Scientist: The target is the neural S100 calcium-binding protein beta of jawed vertebrates, and the binder is a 92-residue minibinder.

Target sequence: MTDLETSMATIIAVFHKYAEREGDKHKLKKSELKDLINDELPNLLGHVKDQATLDGLMESLDADGDAECDFQEFMTFVTMVTICCHEF

Starting binder: SPSSSSMSDAELERLAKIFVALAAVNVFYFAMDPDADEKNFKTADKTIDIQIKYLEKKNENGSEKVKEAIKALKDLKKLAKKIWKAKKAAAN

Structure prediction before any mutation:
């Protein structure tokens, strides 16, 4: 497996590690997403200078108001955080 | 024309590679999910659009590596649409 393939598998595994804790095993509750961010992305959060921006990104993921995040919405979040980190 | 971030071509090229990888895993997960629905397709499609638009905006110097990444992202959008059409056909 290449480093890229390993990284892709890791992203999927991390998502399921937190999503499988409670409820729908294919969706992240808001609390599970916060845990994932705090435990798995502490260094990326250190590159985001504006906490209000990060909070806004998290709120935007809940467009349908069910307080749950599927894998595609998680990948949207990762994309937006990556952009924010690169802007600063 | 000025850029808000003054991003170097090398930095942008690394970001473009990251975007292709994120899009690839997103489409792969969508493909493997037997319960994936139209919302899942549209969310993946929109995320790839965000990636393309950002790279197009920032590629002020016309980096060929960034252009190649944009093409790869556009190809992943087409693949996701083909997968969604196949999933809809199989559900009937």
């Amino acid at each position: 497996m290449t480093d890229l393939e390993t990284s892709m598998a890791t992203i999927i595994a991390v998502f399921h590690k937190y999503a499988e804790r409670e409820g729908d095993k294919h969706k992240l509750k808001k609390s599970e997403l916060k845990d994932l961010i705090n435990d798995e992305l502490p260094n990326l959060l250190g590159h985001v200078k504006d906490q209000a921006t990060l909070d806004g990104l998290m709120e935007s993921l809940d467009a349908d108001g069910d307080a749950e995040c599927d894998f595609q919405e998680f990948m949207t979040f990762v994309t937006m955080v990556t952009i924010c980190c690169h802007e600063f | 024309s000025p850029s808000s971030s003054s991003m170097s071509d090398a930095e942008l090229e690394r970001l473009a590679k990251i975007f292709v990888a994120l899009a690839a895993v997103n489409v792969f997960y969508f493909a493997m999910d037997p319960d994936a629905d139209e919302k899942n397709f549209k969310t993946a499609d929109k995320t790839i659009d965000i990636q393309i638009k950002y790279l197009e905006k920032k590629n002020e110097n016309g980096s060929e590596k960034v252009k190649e990444a944009i093409k790869a992202l556009k190809d992943l959008k087409k693949l996701a649409k083909k997968i969604w059409k196949a999933k809809k056909a199989a559900a009937n």

Where is the site?

Colleague: Mainly on two target helices, one bearing M8 and I12, the other running from F71 to I83, plus the tail at H86 and E87. The binder's second and third helices lie against them. Every structure and binding change here comes from computation, with no measurement to confirm it.

Scientist: I'll call the best binder so far the parent. Would dropping the swap I50H mean missing a better predicted binder?

Colleague: No, predicted binding falls sharply. Binder I50 grazes target T79, M80 and I83, and the variant has no reliable docking position. Polar histidine may suit that mostly greasy patch poorly.

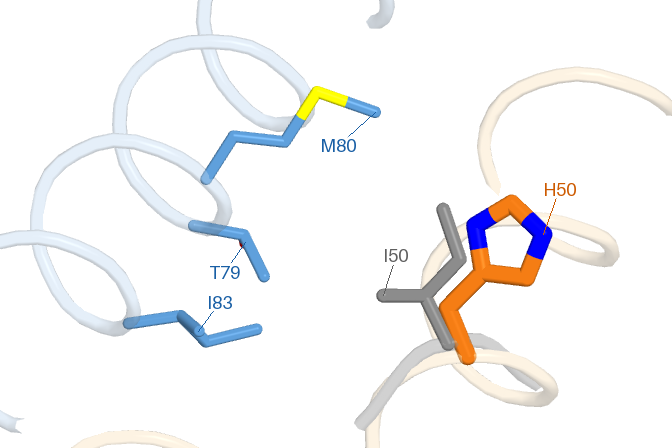
I50H overlaid on the parent's pose near target T79, M80 and I83, with the old side chain gray, the new orange and the target blue. The close-ups each come from a single predicted structure, whose polar contacts are dashed; the text goes by what most predictions agree on, which may be fewer bonds.

Scientist: Do L22Y, N26Q and N40D together undermine the parent?

Colleague: Yes, severely; the modelled complex becomes uncertain. Binder L22 rests on target M75 and V78, N26 hydrogen-bonds to target Q72, and N40 to target D70 and Q72. Aspartate could repel D70, but no swap is isolated.

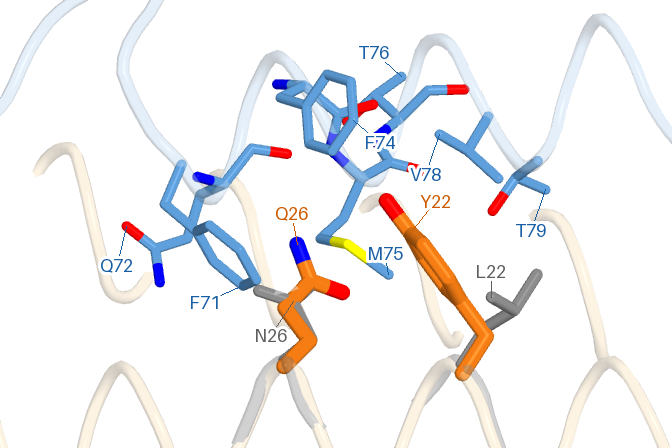
L22Y and N26Q overlaid on the parent's pose near target Q72, M75 and V78.

Scientist: Is a variant with F28E, Y29N and A44G predicted to bind less well?

Colleague: Yes, much less, with no clear placement. Both binder rings cover target I12, and Y29 also reaches target H16 and F71. Polar replacements probably sacrifice that cover, while glycine may loosen helix 3.

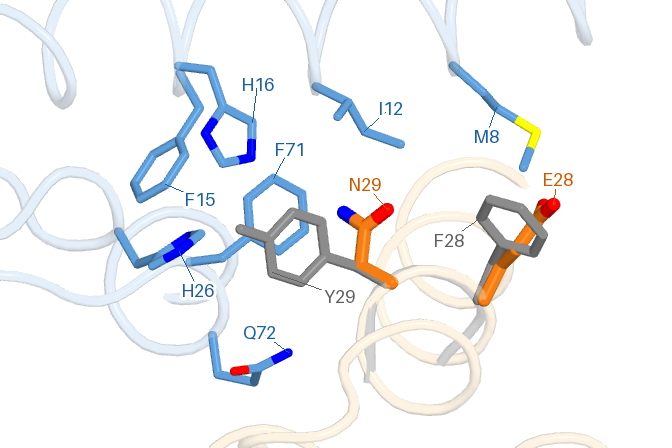
Y29N and F28E overlaid on the parent's pose near target I12, H16 and F71.

Scientist: Is A44Y likely to hurt the interaction?

Colleague: Yes, badly, by prediction. Binder A44 only brushes target Q72, yet tyrosine leaves the docking unresolved. There may be no room for a ring.

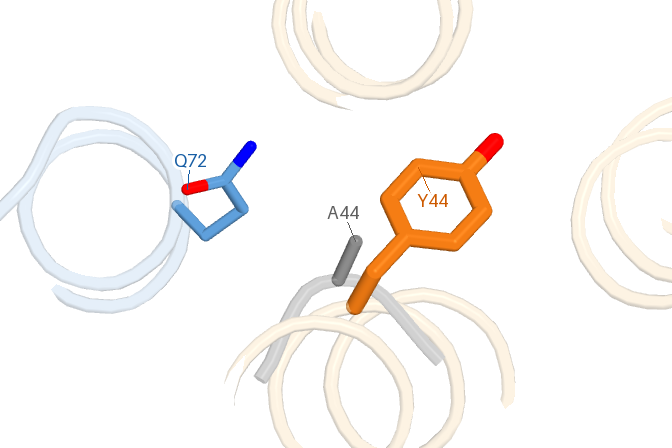
A44Y beside target Q72.

Scientist: Which way does predicted affinity move with L15Y, T43H and Q51S?

Colleague: Steeply downward, without a dependable complex. Binder L15 leans on target H86, T43 on target Q72 and E73, and Q51 hydrogen-bonds to target T79. Serine may be too short for that bond, though any of these swaps could be responsible.

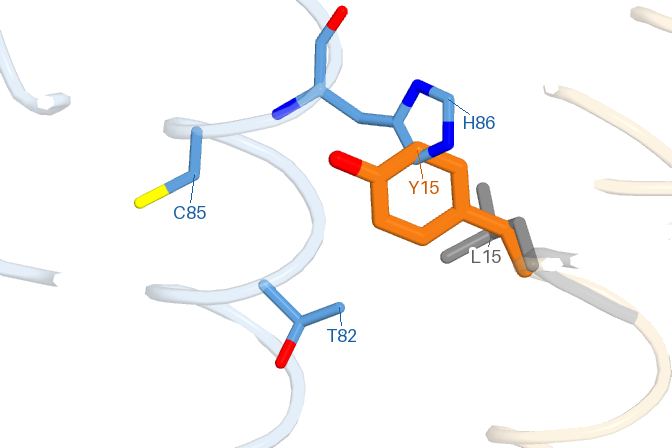
L15Y overlaid on the parent's pose near target T82, C85 and H86.

Scientist: I'm tempted to skip E11I with F28D. Would I miss an improvement?

Colleague: No, computed binding drops heavily and the placement is unclear. Binder E11 has no lasting contact, whereas F28 covers target I12. An acid against that hydrocarbon is the likelier culprit.

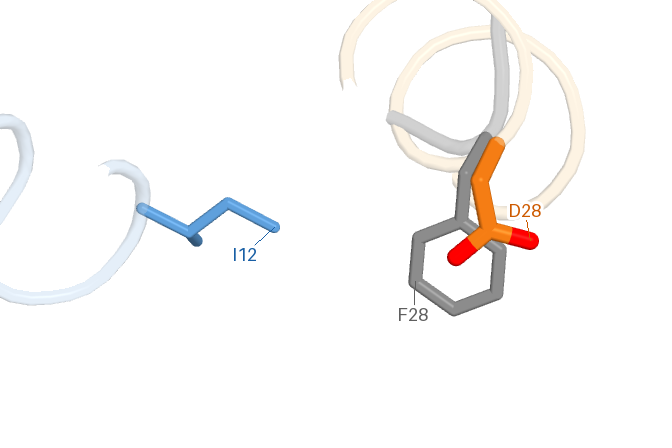
F28D overlaid on the parent's pose beside target I12.

Scientist: Do M7S and V25A undercut what the parent does well?

Colleague: No, they build on it in the prediction, and this becomes the parent. Binder position 7 lets go of target H86. Binder V25 touches target M8, I12 and M75, while alanine touches M8 and I11. Binder A24 now meets target M8, L15 reaches target T82, and Y54 hydrogen-bonds to target H86. The smaller side chain may let the helix settle closer, but neither swap is isolated.

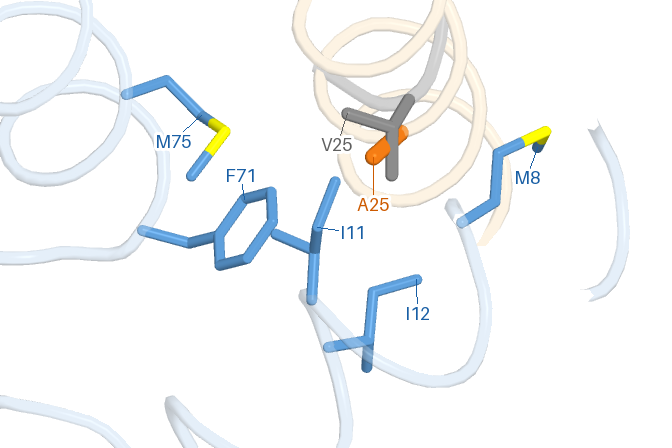
V25A among target M8, I11, I12, F71 and M75.

Scientist: Does the variant with L12M, L22H and A25R bind less well?

Colleague: Far less well, the model suggests, and it finds no convincing fit. Binder L12 just skims target H86, but L22 and A25 face hydrophobic target residues, including M75 and M8 respectively. Burying polar or charged groups there is probably costly.

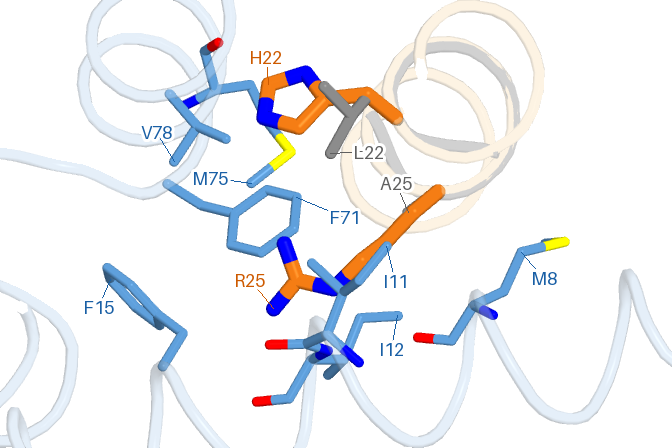
A25R and L22H overlaid on the parent's pose near target M8, I11, M75 and V78.

Scientist: Should I expect F28Y to harm binding?

Colleague: No, it is predicted to help, and the variant becomes the parent. Either ring lies against target M8 and I12, so the contacts don't explain the gain. Unlike the acids, tyrosine preserves the aromatic cover.

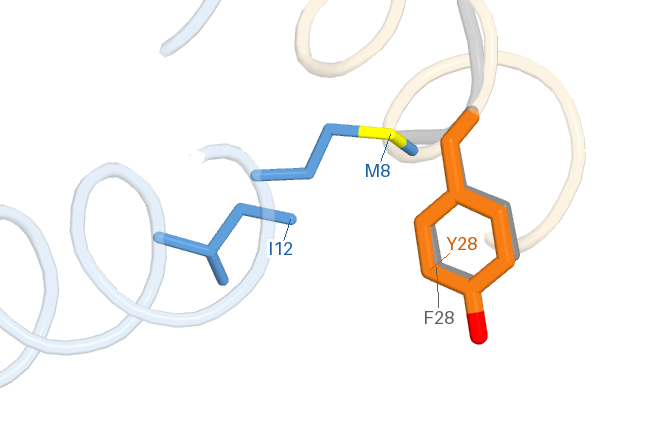
F28Y against target M8 and I12.

Scientist: Where does A25L take the affinity?

Colleague: Downward, as computed. Leucine keeps target M8 and I11 and adds I12, F71 and M75, but binder A24 loses target M8. Leucine's bulk may prop the helix away, so touching more residues need not mean a better fit.

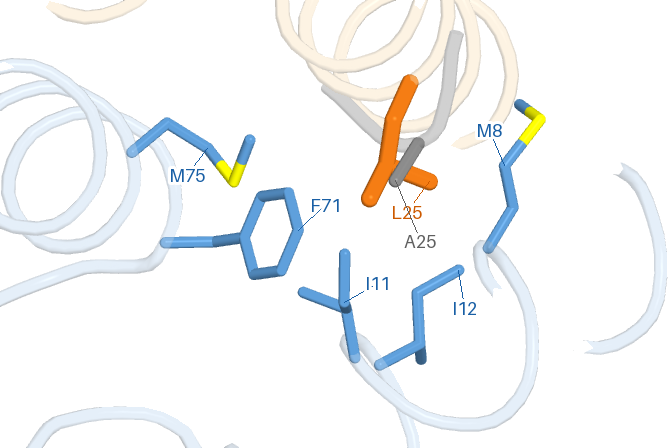
A25L among target M8, I11, I12, F71 and M75.

Scientist: Would leaving out Q51R with Y54H cost me a better binder?

Colleague: No, expected binding is far weaker, with no trustworthy arrangement. Binder Q51 hydrogen-bonds to target T79, while Y54 lies on target I83 and hydrogen-bonds to H86 and E87. The replacements may not match that geometry.

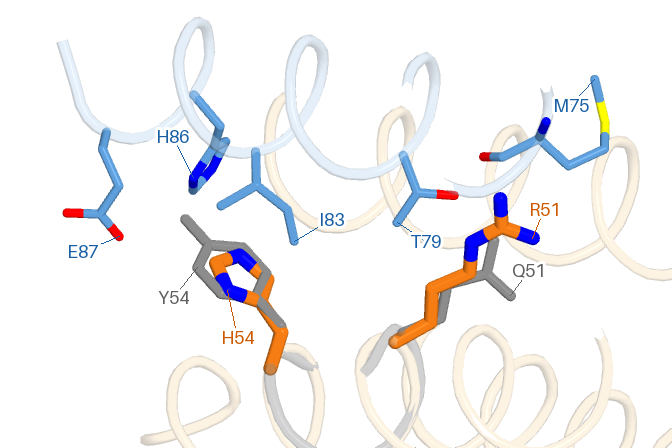
Y54H and Q51R overlaid on the parent's pose near target T79, I83, H86 and E87.

Scientist: Do L22W and N26D weaken the parent's hold?

Colleague: Yes, greatly, by prediction, and the docking is doubtful. Binder L22 and N26 both press on target M75. A bulky ring could crowd it, and a charge beside it could be unfavorable.

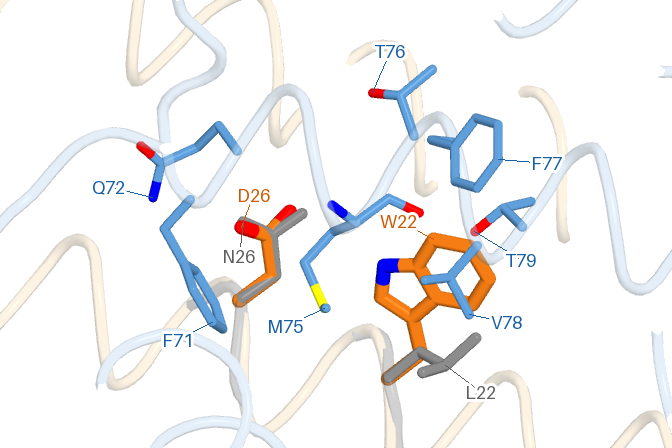
L22W and N26D overlaid on the parent's pose near target Q72, M75 and V78.

Scientist: Is modelled binding poorer with E11L and T47L?

Colleague: Yes, much poorer, with no settled placement. Binder E11 only grazes target H86, but T47 nestles against target T76 and T79, hydrogen-bonding to T76. Leucine's lack of a hydroxyl may matter, though E11L could contribute.

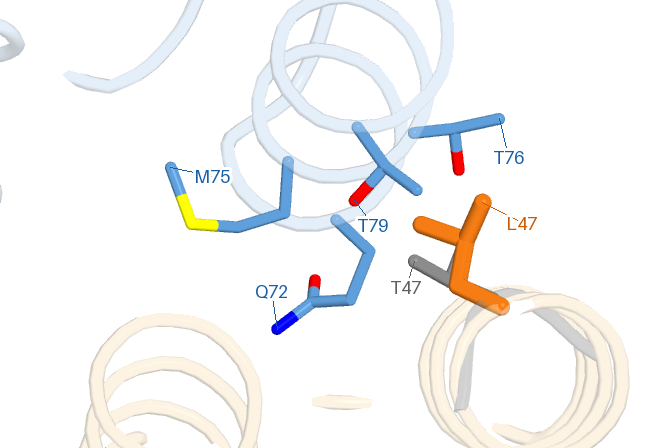
T47L overlaid on the parent's pose near target T76 and T79.

Scientist: Are A21L and L22F likely to hurt?

Colleague: Yes, considerably; no credible complex is predicted. Binder A21 lightly touches target L4, S7, M8 and I11, and L22 sits on target M75 and V78. Enlarging both may overfill the space. Every ring tried at 22 accompanies a large loss, though always with other swaps.

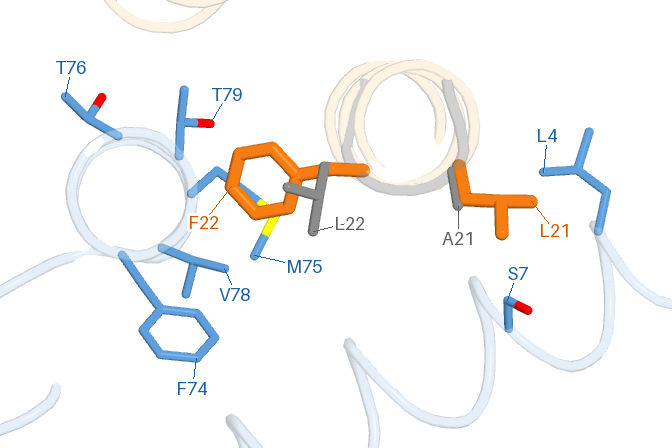
L22F and A21L overlaid on the parent's pose near target L4, S7, M75 and V78.

Scientist: Which direction does affinity go with I18Y?

Colleague: It is predicted to stay about level, so the parent stands. Tyrosine rests on target T82, which isoleucine only skims, and binder L22 gains target I11. However, binder Y54 loses its hydrogen bond to target E87, perhaps cancelling the benefit.

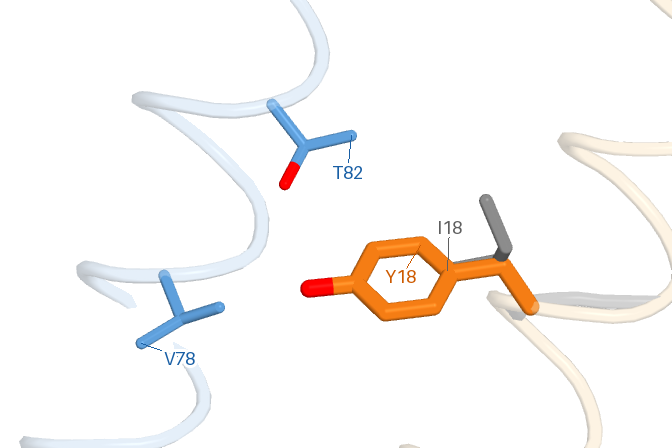
I18Y near target V78 and T82.

Scientist: If I discard S7M, L15F and E64K together, do I miss a better binder?

Colleague: Yes, keep them; predicted binding improves. Binder F15 retains leucine's contacts with target T82 and H86 and adds C85. Target E87 leaves binder Y54 for E11 and a salt bridge with R14. The restored binder M7 just brushes target K49, and position 64 stays off the interface. The ring plausibly fills out the contact with the tail, but its effect isn't isolated.

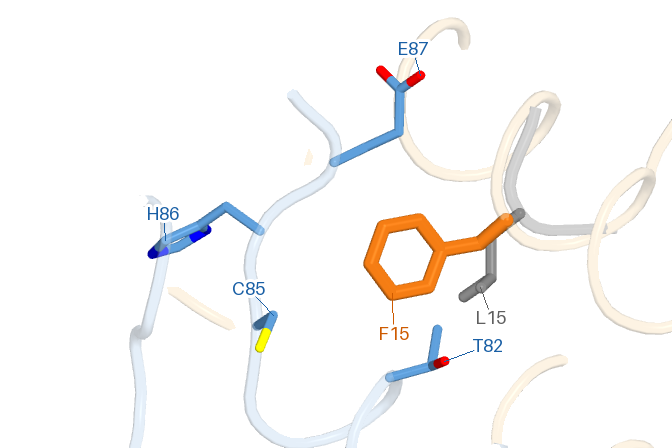
L15F near target T82, C85, H86 and E87.

Scientist: Which design is best overall?

Colleague: That one, carrying L15F, V25A, F28Y and E64K relative to the start. It is predicted to bind far better, with a confidently modelled interface.

Final binder: SPSSSSMSDAELERFAKIFVALAAANVYYFAMDPDADEKNFKTADKTIDIQIKYLEKKNENGSKKVKEAIKALKDLKKLAKKIWKAKKAAAN

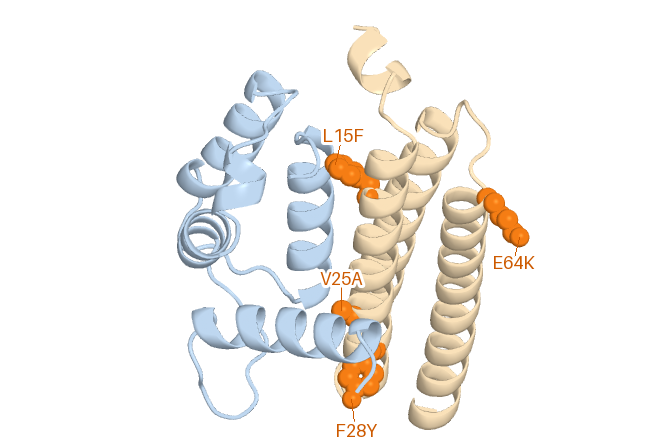
The final complex, with the target pale blue, the binder pale orange and side chains differing from the start as orange spheres.

Scientist: So what does this target want?

Colleague: The predictions favor a closely fitted hydrophobic face. On the binder, that means alanine at 25 against target M8 and I11, tyrosines at 28 and 29 over target I12, leucine at 22 on target M75 and V78, and phenylalanines at 15 and 19 around target T82.

Polar partners complete it: binder N40 for target D70 and Q72, T47 for target T76, Q51 for target T79, K39 for target D70 and E73, and R14 for target E87.

The predictions argue against histidine at binder position 50, tyrosine at 44 and leucine at 25. On evidence from combined swaps only, they also discourage rings at 22, charges on the hydrophobic face and disturbing helix 3's hydrogen bonds.